# Nanobody mutations at the surface of an actinomycete mini-circle protein

The target is the mini-circle protein from Actinomycetes.

Target sequence: MHRREDRPVNELENLRRWLDDLRATVERKADGLTAEQLAARSTPPSSLSILGLVRHLAQMEHYWFVLTLSRADEPQLYVADGDWDAQFRDAVADQAVVDEAFETWRAVRVRADAVLDRLEPGDLEFVWDADDRTGSVRGALTQVLYEYARHAGHLDLLREAIDGQTGE

Starting nanobody, numbered sequentially along the chain: QLQLVESGGGLVQAGGSLRLSCTASGSTKVMGWFRQGPGKEREFVAVILVALGSTYYVDSVKGRFTISRDNAKNTLYLQMNSLKSEDTAVYYCAANKTAARDYDYWGKGTRVTVSS

Co-folded model of the target and the binder:
Amino acid sequence: MHRREDRPVNELENLRRWLDDLRATVERKADGLTAEQLAARSTPPSSLSILGLVRHLAQMEHYWFVLTLSRADEPQLYVADGDWDAQFRDAVADQAVVDEAFETWRAVRVRADAVLDRLEPGDLEFVWDADDRTGSVRGALTQVLYEYARHAGHLDLLREAIDGQTGE
Amino acid sequence: QLQLVESGGGLVQAGGSLRLSCTASGSTKVMGWFRQGPGKEREFVAVILVALGSTYYVDSVKGRFTISRDNAKNTLYLQMNSLKSEDTAVYYCAANKTAARDYDYWGKGTRVTVSS
Repeated sequence: MHRREDRPVNELENLRRWLDDLRATVERKADGLTAEQLAARSTPPSSLSILGLVRHLAQMEHYWFVLTLSRADEPQLYVADGDWDAQFRDAVADQAVVDEAFETWRAVRVRADAVLDRLEPGDLEFVWDADDRTGSVRGALTQVLYEYARHAGHLDLLREAIDGQTGE
Repeated sequence: QLQLVESGGGLVQAGGSLRLSCTASGSTKVMGWFRQGPGKEREFVAVILVALGSTYYVDSVKGRFTISRDNAKNTLYLQMNSLKSEDTAVYYCAANKTAARDYDYWGKGTRVTVSS
């Protein structure tokens, strides 16, 4: 039983630790809320809700890790025909919608981890030129971290507006 | 010391097909195809990341070319369909033992000529 947190980590391990920490933050910020509270747009005029952000983060992990890195031939989760607003618009106060969102988000995290587990630290250097842009393994991972970090801040404010909970 | 040997080049009519092969003498993390047409600079065609089996293509060959790899044989393939005169080039297999941006190992190339 070693203190892995005290050891030097390679870049891949460090980025994955941040991803796991941010996933846990999302769990905490959604914990103990009703379907009505999860779907509440509690910081007007914004249309953001905690439930909408969970759907969005599931979509981001799926897009970057499952579709982009592993090149799985699968559809998007919550986006159809370029309609990205559906992630938030369809995040309604219905327990079936809530249950589906969290089940999907947790399942995508498992799939994402299966992809990331196949990488070695040096694979972060891999770069491709496709669709008139340059992408990379490092870029996909940092993009998902960017999404989580940005939206964790939104979750802080949304949760505080609902029941006064503060902190990370 | 990694060695790459290409084969499968030749003369083909427009609309035809060819399959290129490249055998690597050892393990690789990245393998790809580049090409150099007459009077042009060498350009990227396709690449595979061995760890994930993920493939990436330059836009001009999408839907026509397929890169694949036989992991057991360390052999890379490029299936080229619906060939056009602008595909005429020397095709080079390239590889690296790391995933770094620069390819350290190159084959001698195999010539593909597409006649109209």

All structures and binding effects described here are computed, and none has been measured.

## K29->Y and L52->D

With the starting nanobody as the reference, the double mutant K29->Y, L52->D ranks far lower. Binder K29 originally forms salt bridges with target E120 and D123, while binder L52 rests against target L69, V115, R118 and L119. The mutant cannot be placed reliably on the target. Removing a complementary charge and putting a carboxylate among nonpolar side chains could each be costly, but this mutant does not separate the effects.

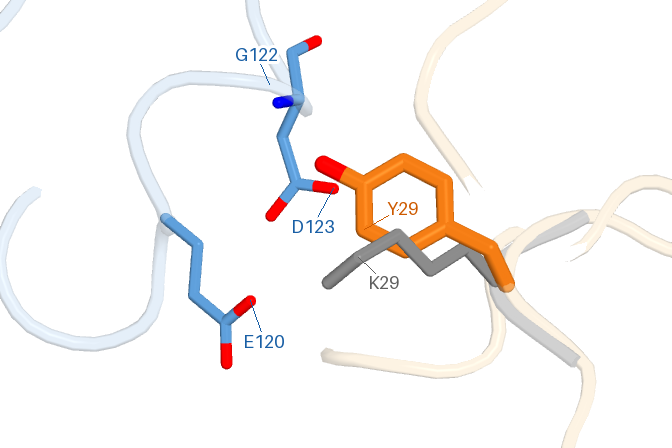
K29->Y is overlaid on the reference pose near target E120, G122 and D123, with the old side chain gray, the new one orange and target residues blue. Here and below, any dashes link polar atoms that lie close in one sampled model; only those that persist from model to model count as bonds in the text.

## V30->E

The mutation V30->E is predicted to diminish binding sharply. In the reference, the valine touches target F126, whereas the glutamate mutant has no dependable binding geometry. A charged side chain is probably a poor partner for this nonpolar ring.

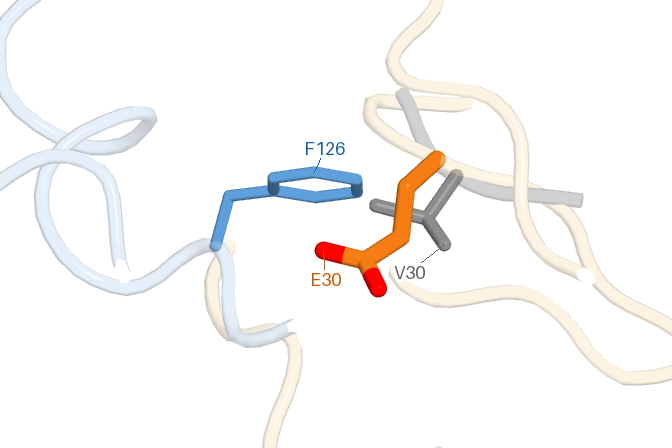
V30->E is shown beside target F126.

## Y56->L

With Y56->L, the modelled interaction gets much weaker. The tyrosine lies against target R71, F126 and W128, neighbours well suited to an aromatic ring. Leucine's contacts are uncertain because the mutant settles into no convincing complex, but the result suggests that hydrophobicity alone cannot replace tyrosine's reach, flat face and hydroxyl.

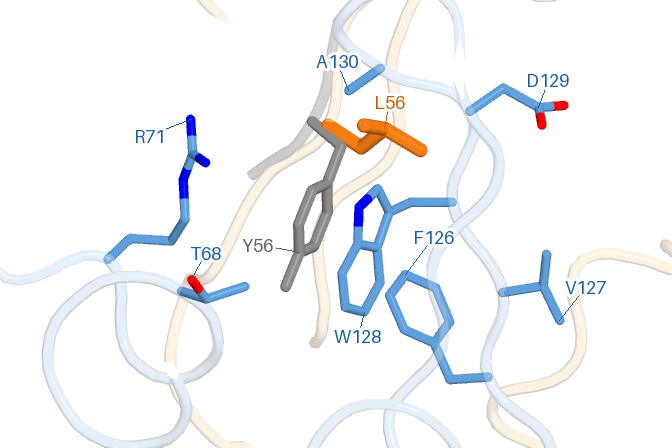
Y56->L is overlaid on the reference pose among target residues including R71, F126 and W128.

## A99->S

The A99->S mutant ranks lower than the reference. Alanine sits against target D123, E125 and F126. Serine stays against D123 and F126, adding a hydrogen bond to the former and a main-chain hydrogen bond with the latter, but loses contact with E125. The new bonds may not repay the cost of stripping water from a hydroxyl in this close-fitting spot.

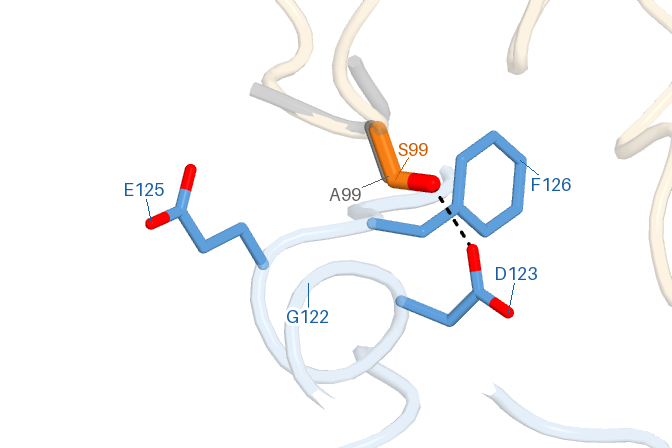
A99->S is shown with target G122, D123, E125 and F126.

## L52->N

The mutation L52->N is computed to be highly unfavorable. Leucine covers the target patch formed by L69, V115, R118 and L119, and its backbone hydrogen-bonds to R118. No trustworthy arrangement emerges for the mutant. Asparagine is roughly similar in shape but polar, so the patch appears to need a nonpolar partner.

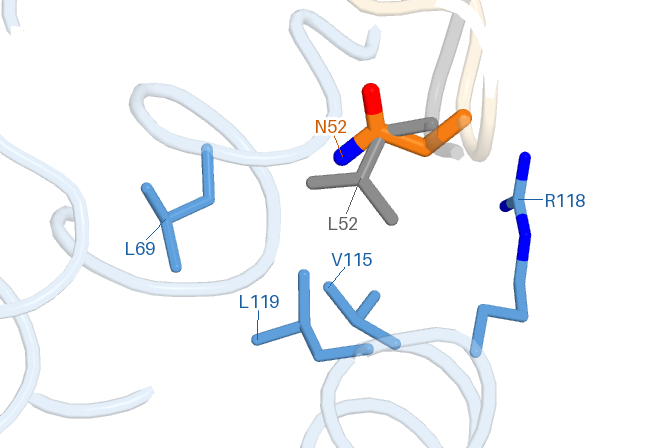
L52->N is overlaid on the reference pose beside target L69, V115, R118 and L119.

## L49->I

The L49->I mutation is predicted to be severely damaging. Leucine contacts target F126, and with isoleucine the nanobody's placement becomes uncertain. Since these side chains are isomers, shape is the likely cause: branching next to the backbone may spoil the fit against the ring.

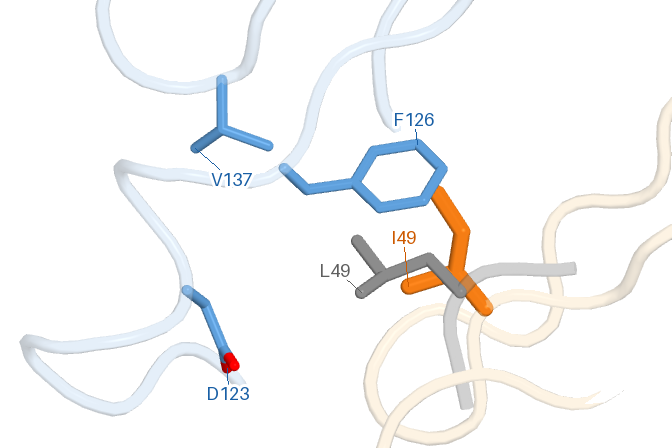
L49->I is shown with target D123, F126 and V137.

## L52->W

Introducing L52->W makes the modelled interaction far weaker. Leucine's fit against target L69, V115, R118 and L119 gives way to a complex too uncertain to interpret. The indole is probably too large, which, together with the asparagine result, suggests that this site selects for size as well as nonpolar character.

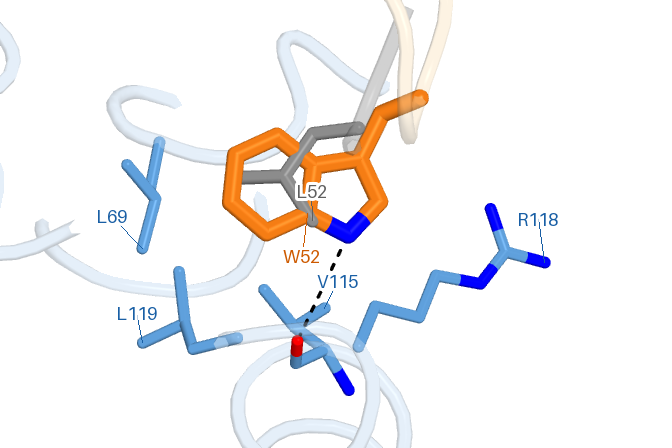
L52->W is shown with target L69, V115, R118 and L119.

## A51->S

The mutation A51->S is predicted to boost binding. Alanine only grazes target R118 and D123, whereas serine hydrogen-bonds to D123. Binder K29 loses its salt bridge to that same aspartate, yet a small hydroxyl placed beside the carboxylate appears to be worth the exchange. This mutant becomes the reference.

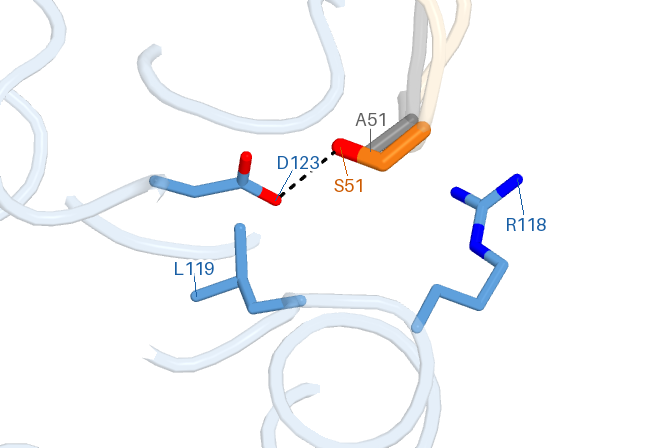
A51->S is shown with target R118, L119 and D123.

## A100->S and R101->T

Together, A100->S and R101->T are computed to be favorable. Binder position 100 goes from marginal contact with target E125 to a hydrogen bond made through its own backbone. At position 101, arginine's contact with target V127 is replaced by threonine's with target F126. Either change could account for the gain, and both are carried into the new reference alongside S51.

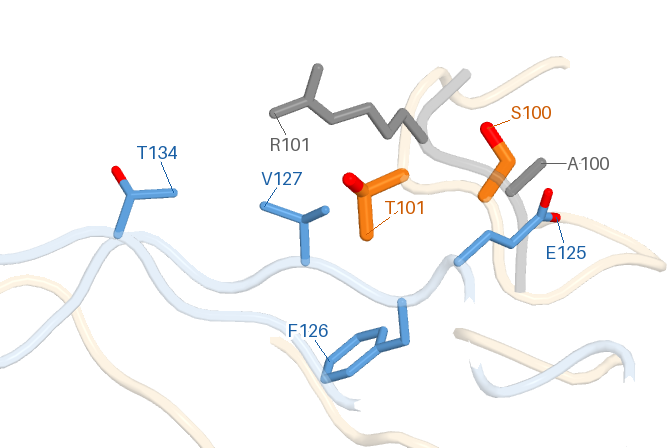
A100->S and R101->T are shown with target E125, F126, V127 and T134.

## T55->A

The T55->A mutant ranks higher and becomes the reference. Threonine and alanine both hydrogen-bond to target R71 through the binder backbone, so the contacts do not explain the gain. They do indicate that the threonine side chain is unnecessary for that bond.

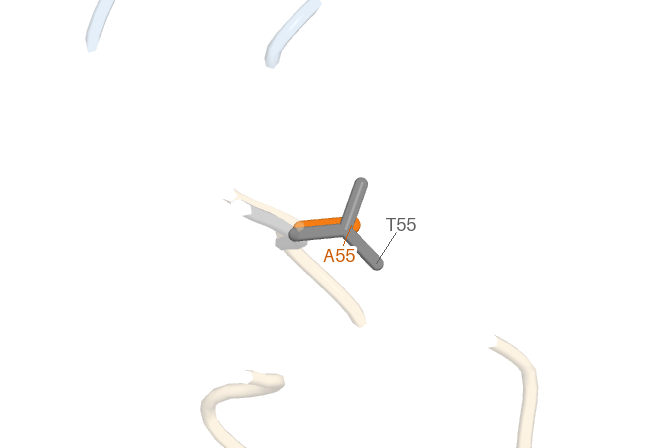
T55->A is shown with no target residue close enough to be drawn.

## L49->Y

Predicted binding diminishes greatly with L49->Y. The reference leucine lies against target F126, but no reliable complex is obtained with tyrosine. A longer, rigid ring may not fit the available space. As isoleucine also fares badly, this position seems to depend on leucine's particular shape.

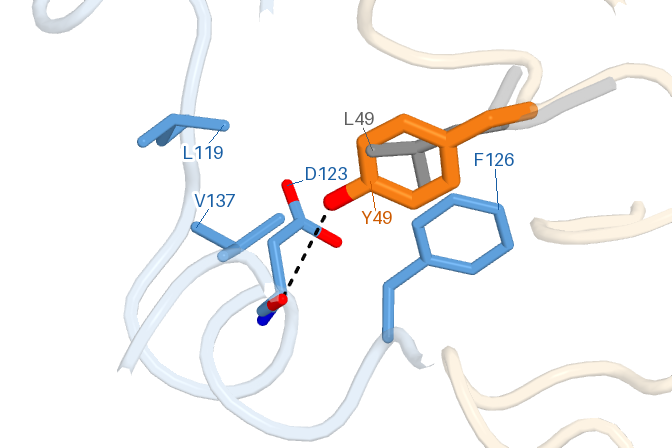
L49->Y is shown with target L119, D123, F126 and V137.

## S100->R

The mutation S100->R is predicted to be tolerated, ranking about level with the reference. Arginine leans against target E125 in place of serine's backbone hydrogen bond, and binder T98 also loses its hydrogen bond to E125. The new contact, perhaps helped by opposite charges, may offset those losses. The reference keeps S100.

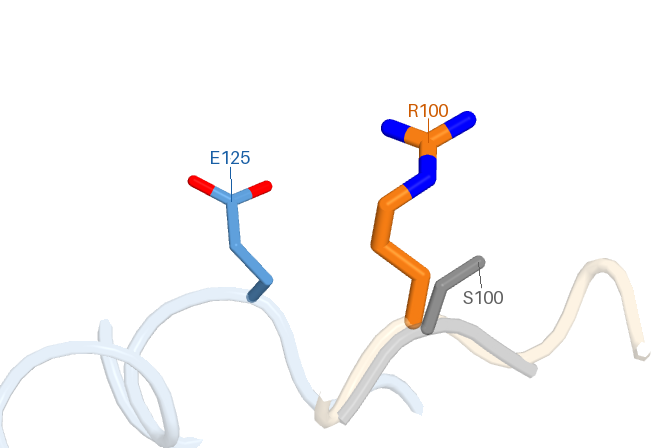
S100->R is shown beside target E125.

## V30->F

The V30->F mutant ranks far below the reference. Phenylalanine still contacts target F126, and binder Y56 gains a hydrogen bond to the backbone of target L69. However, binder T98 and S100 lose their hydrogen bonds to target E125, and binder T101 leaves target F126. The added bulk plausibly displaces the loop that carries these residues.

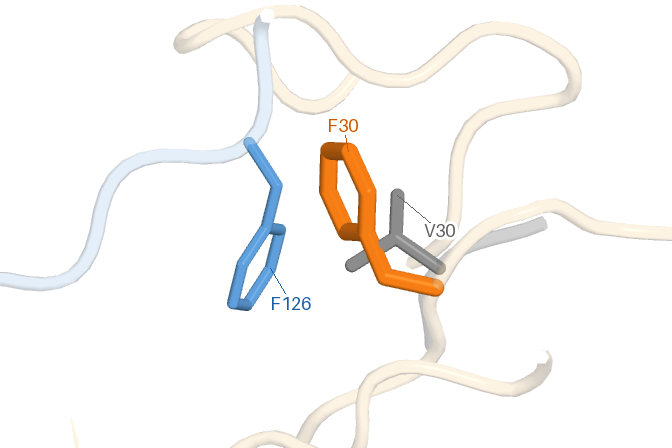
V30->F is shown beside target F126.

## Y56->V

The Y56->V mutation is computed to be strongly unfavorable. In the current reference, tyrosine contacts target R71, F126 and W128 and hydrogen-bonds to the backbone of target T68. Valine reaches only W128.

Elsewhere, binder L52 parts from target V115, and binder A55 and T98 lose their hydrogen bonds to target R71 and E125, respectively. New contacts from binder K29 and L49 to target D123, and from binder S54 to target S70, do not compensate. As with leucine, a shorter aliphatic side chain seems unable to span the site.

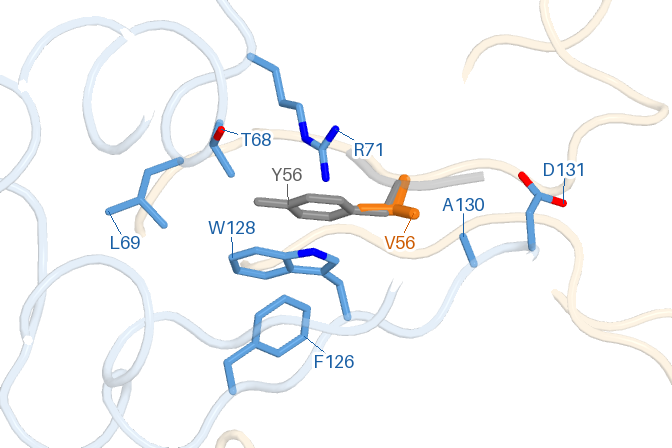
Y56->V is shown among target residues including T68, R71, F126 and W128.

## A99->V

With A99->V, the modelled interaction gets much weaker. The reference alanine touches target D123 and F126, and its backbone hydrogen-bonds to target E125. Valine contacts the same residues but lacks that bond. The bonds from binder T98 and S100 to target E125 also disappear, as does the contact of binder T101 with target F126, suggesting that the extra methyl groups push the loop out of position.

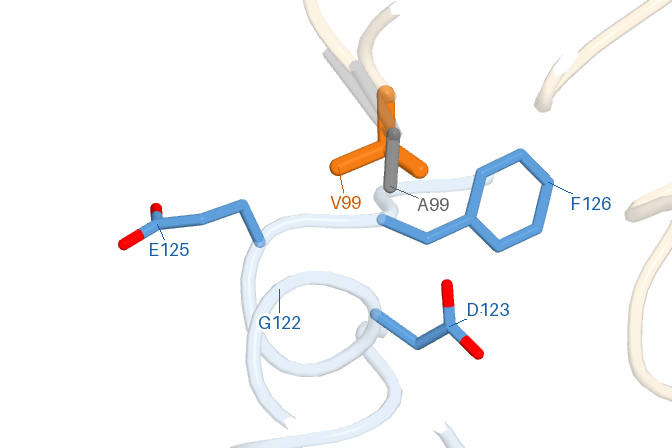
A99->V is shown with target G122, D123, E125 and F126.

## A55->W

The mutation A55->W is predicted to be very damaging. Tryptophan keeps the backbone hydrogen bond to target R71 and adds packing against that arginine, while binder K29 regains its salt bridge with target D123. These contacts leave the decline unexplained, although the order of alanine, threonine and tryptophan suggests a preference for a small side chain.

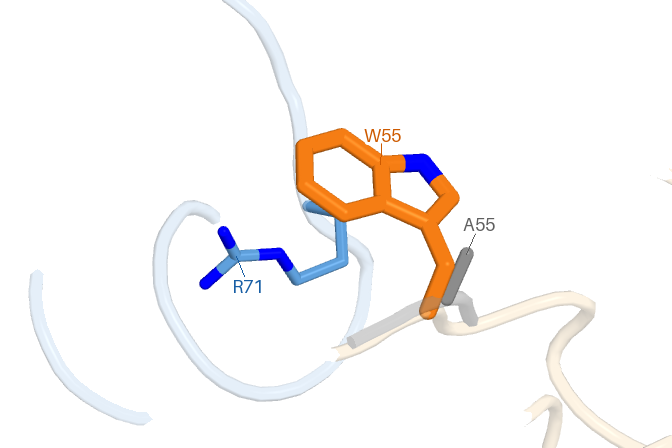
A55->W is shown beside target R71.

## A99->I

The A99->I mutant ranks far lower than the reference. Isoleucine touches target E125 and F126 but gives up alanine's contact with target D123 and its backbone bond to E125. As with valine, binder T98 and S100 lose their bonds to E125, and binder T101 its contact with F126. The repeated pattern points to a space too tight for a branched side chain.

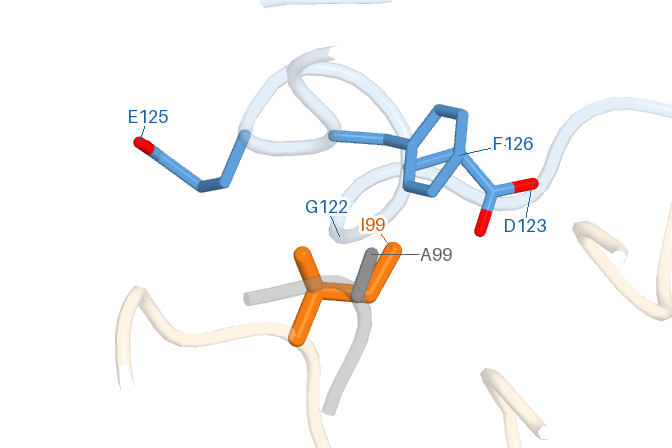
A99->I is shown with target G122, D123, E125 and F126.

## The resulting design and the target's preferences

The highest-ranked design carries A51->S, T55->A, A100->S and R101->T. It ranks far above the starting nanobody, and its interface is predicted with confidence.

Final sequence: QLQLVESGGGLVQAGGSLRLSCTASGSTKVMGWFRQGPGKEREFVAVILVSLGSAYYVDSVKGRFTISRDNAKNTLYLQMNSLKSEDTAVYYCAANKTASTDYDYWGKGTRVTVSS

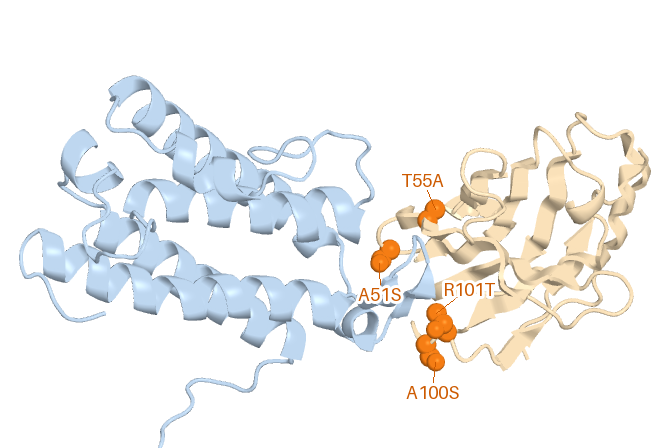
The whole final complex is shown with the target pale blue, the binder pale orange and the side chains that differ from the start as orange spheres.

The predictions favor a binder that fits closely around target F126, using V30, V47, L49, Y56, A99 and T101. Among the residues compared, they prefer compact, nonpolar valine at 30, leucine at 49, and tyrosine at 56, where the ring also reaches target R71 and W128. Position 99 does best with alanine, which appears to let its loop lie close to target E125 and F126. Binder L52 supplies a medium-sized nonpolar side chain for the target patch of L69, V115, R118 and L119.

Around this core, the predictions favor small residues: serine at binder position 51 to hydrogen-bond with target D123, and alanine at 55, where the backbone engages target R71. Binder S100 and T101 are favored as a pair, and position 100 also accepts arginine. Binder K29 and K62 form salt bridges with target E120 and D131, respectively, though their individual contributions, like that of binder V47, remain untested.

The changes to avoid in the binder, as modelled, are negative charge at 30, polarity at 52 or 99, extra bulk at 30, 49, 52, 55 or 99, branching next to the backbone at 49, and aliphatic replacements at 56. An added contact is no guarantee of better predicted binding, since the size and shape of each side chain must also suit its site.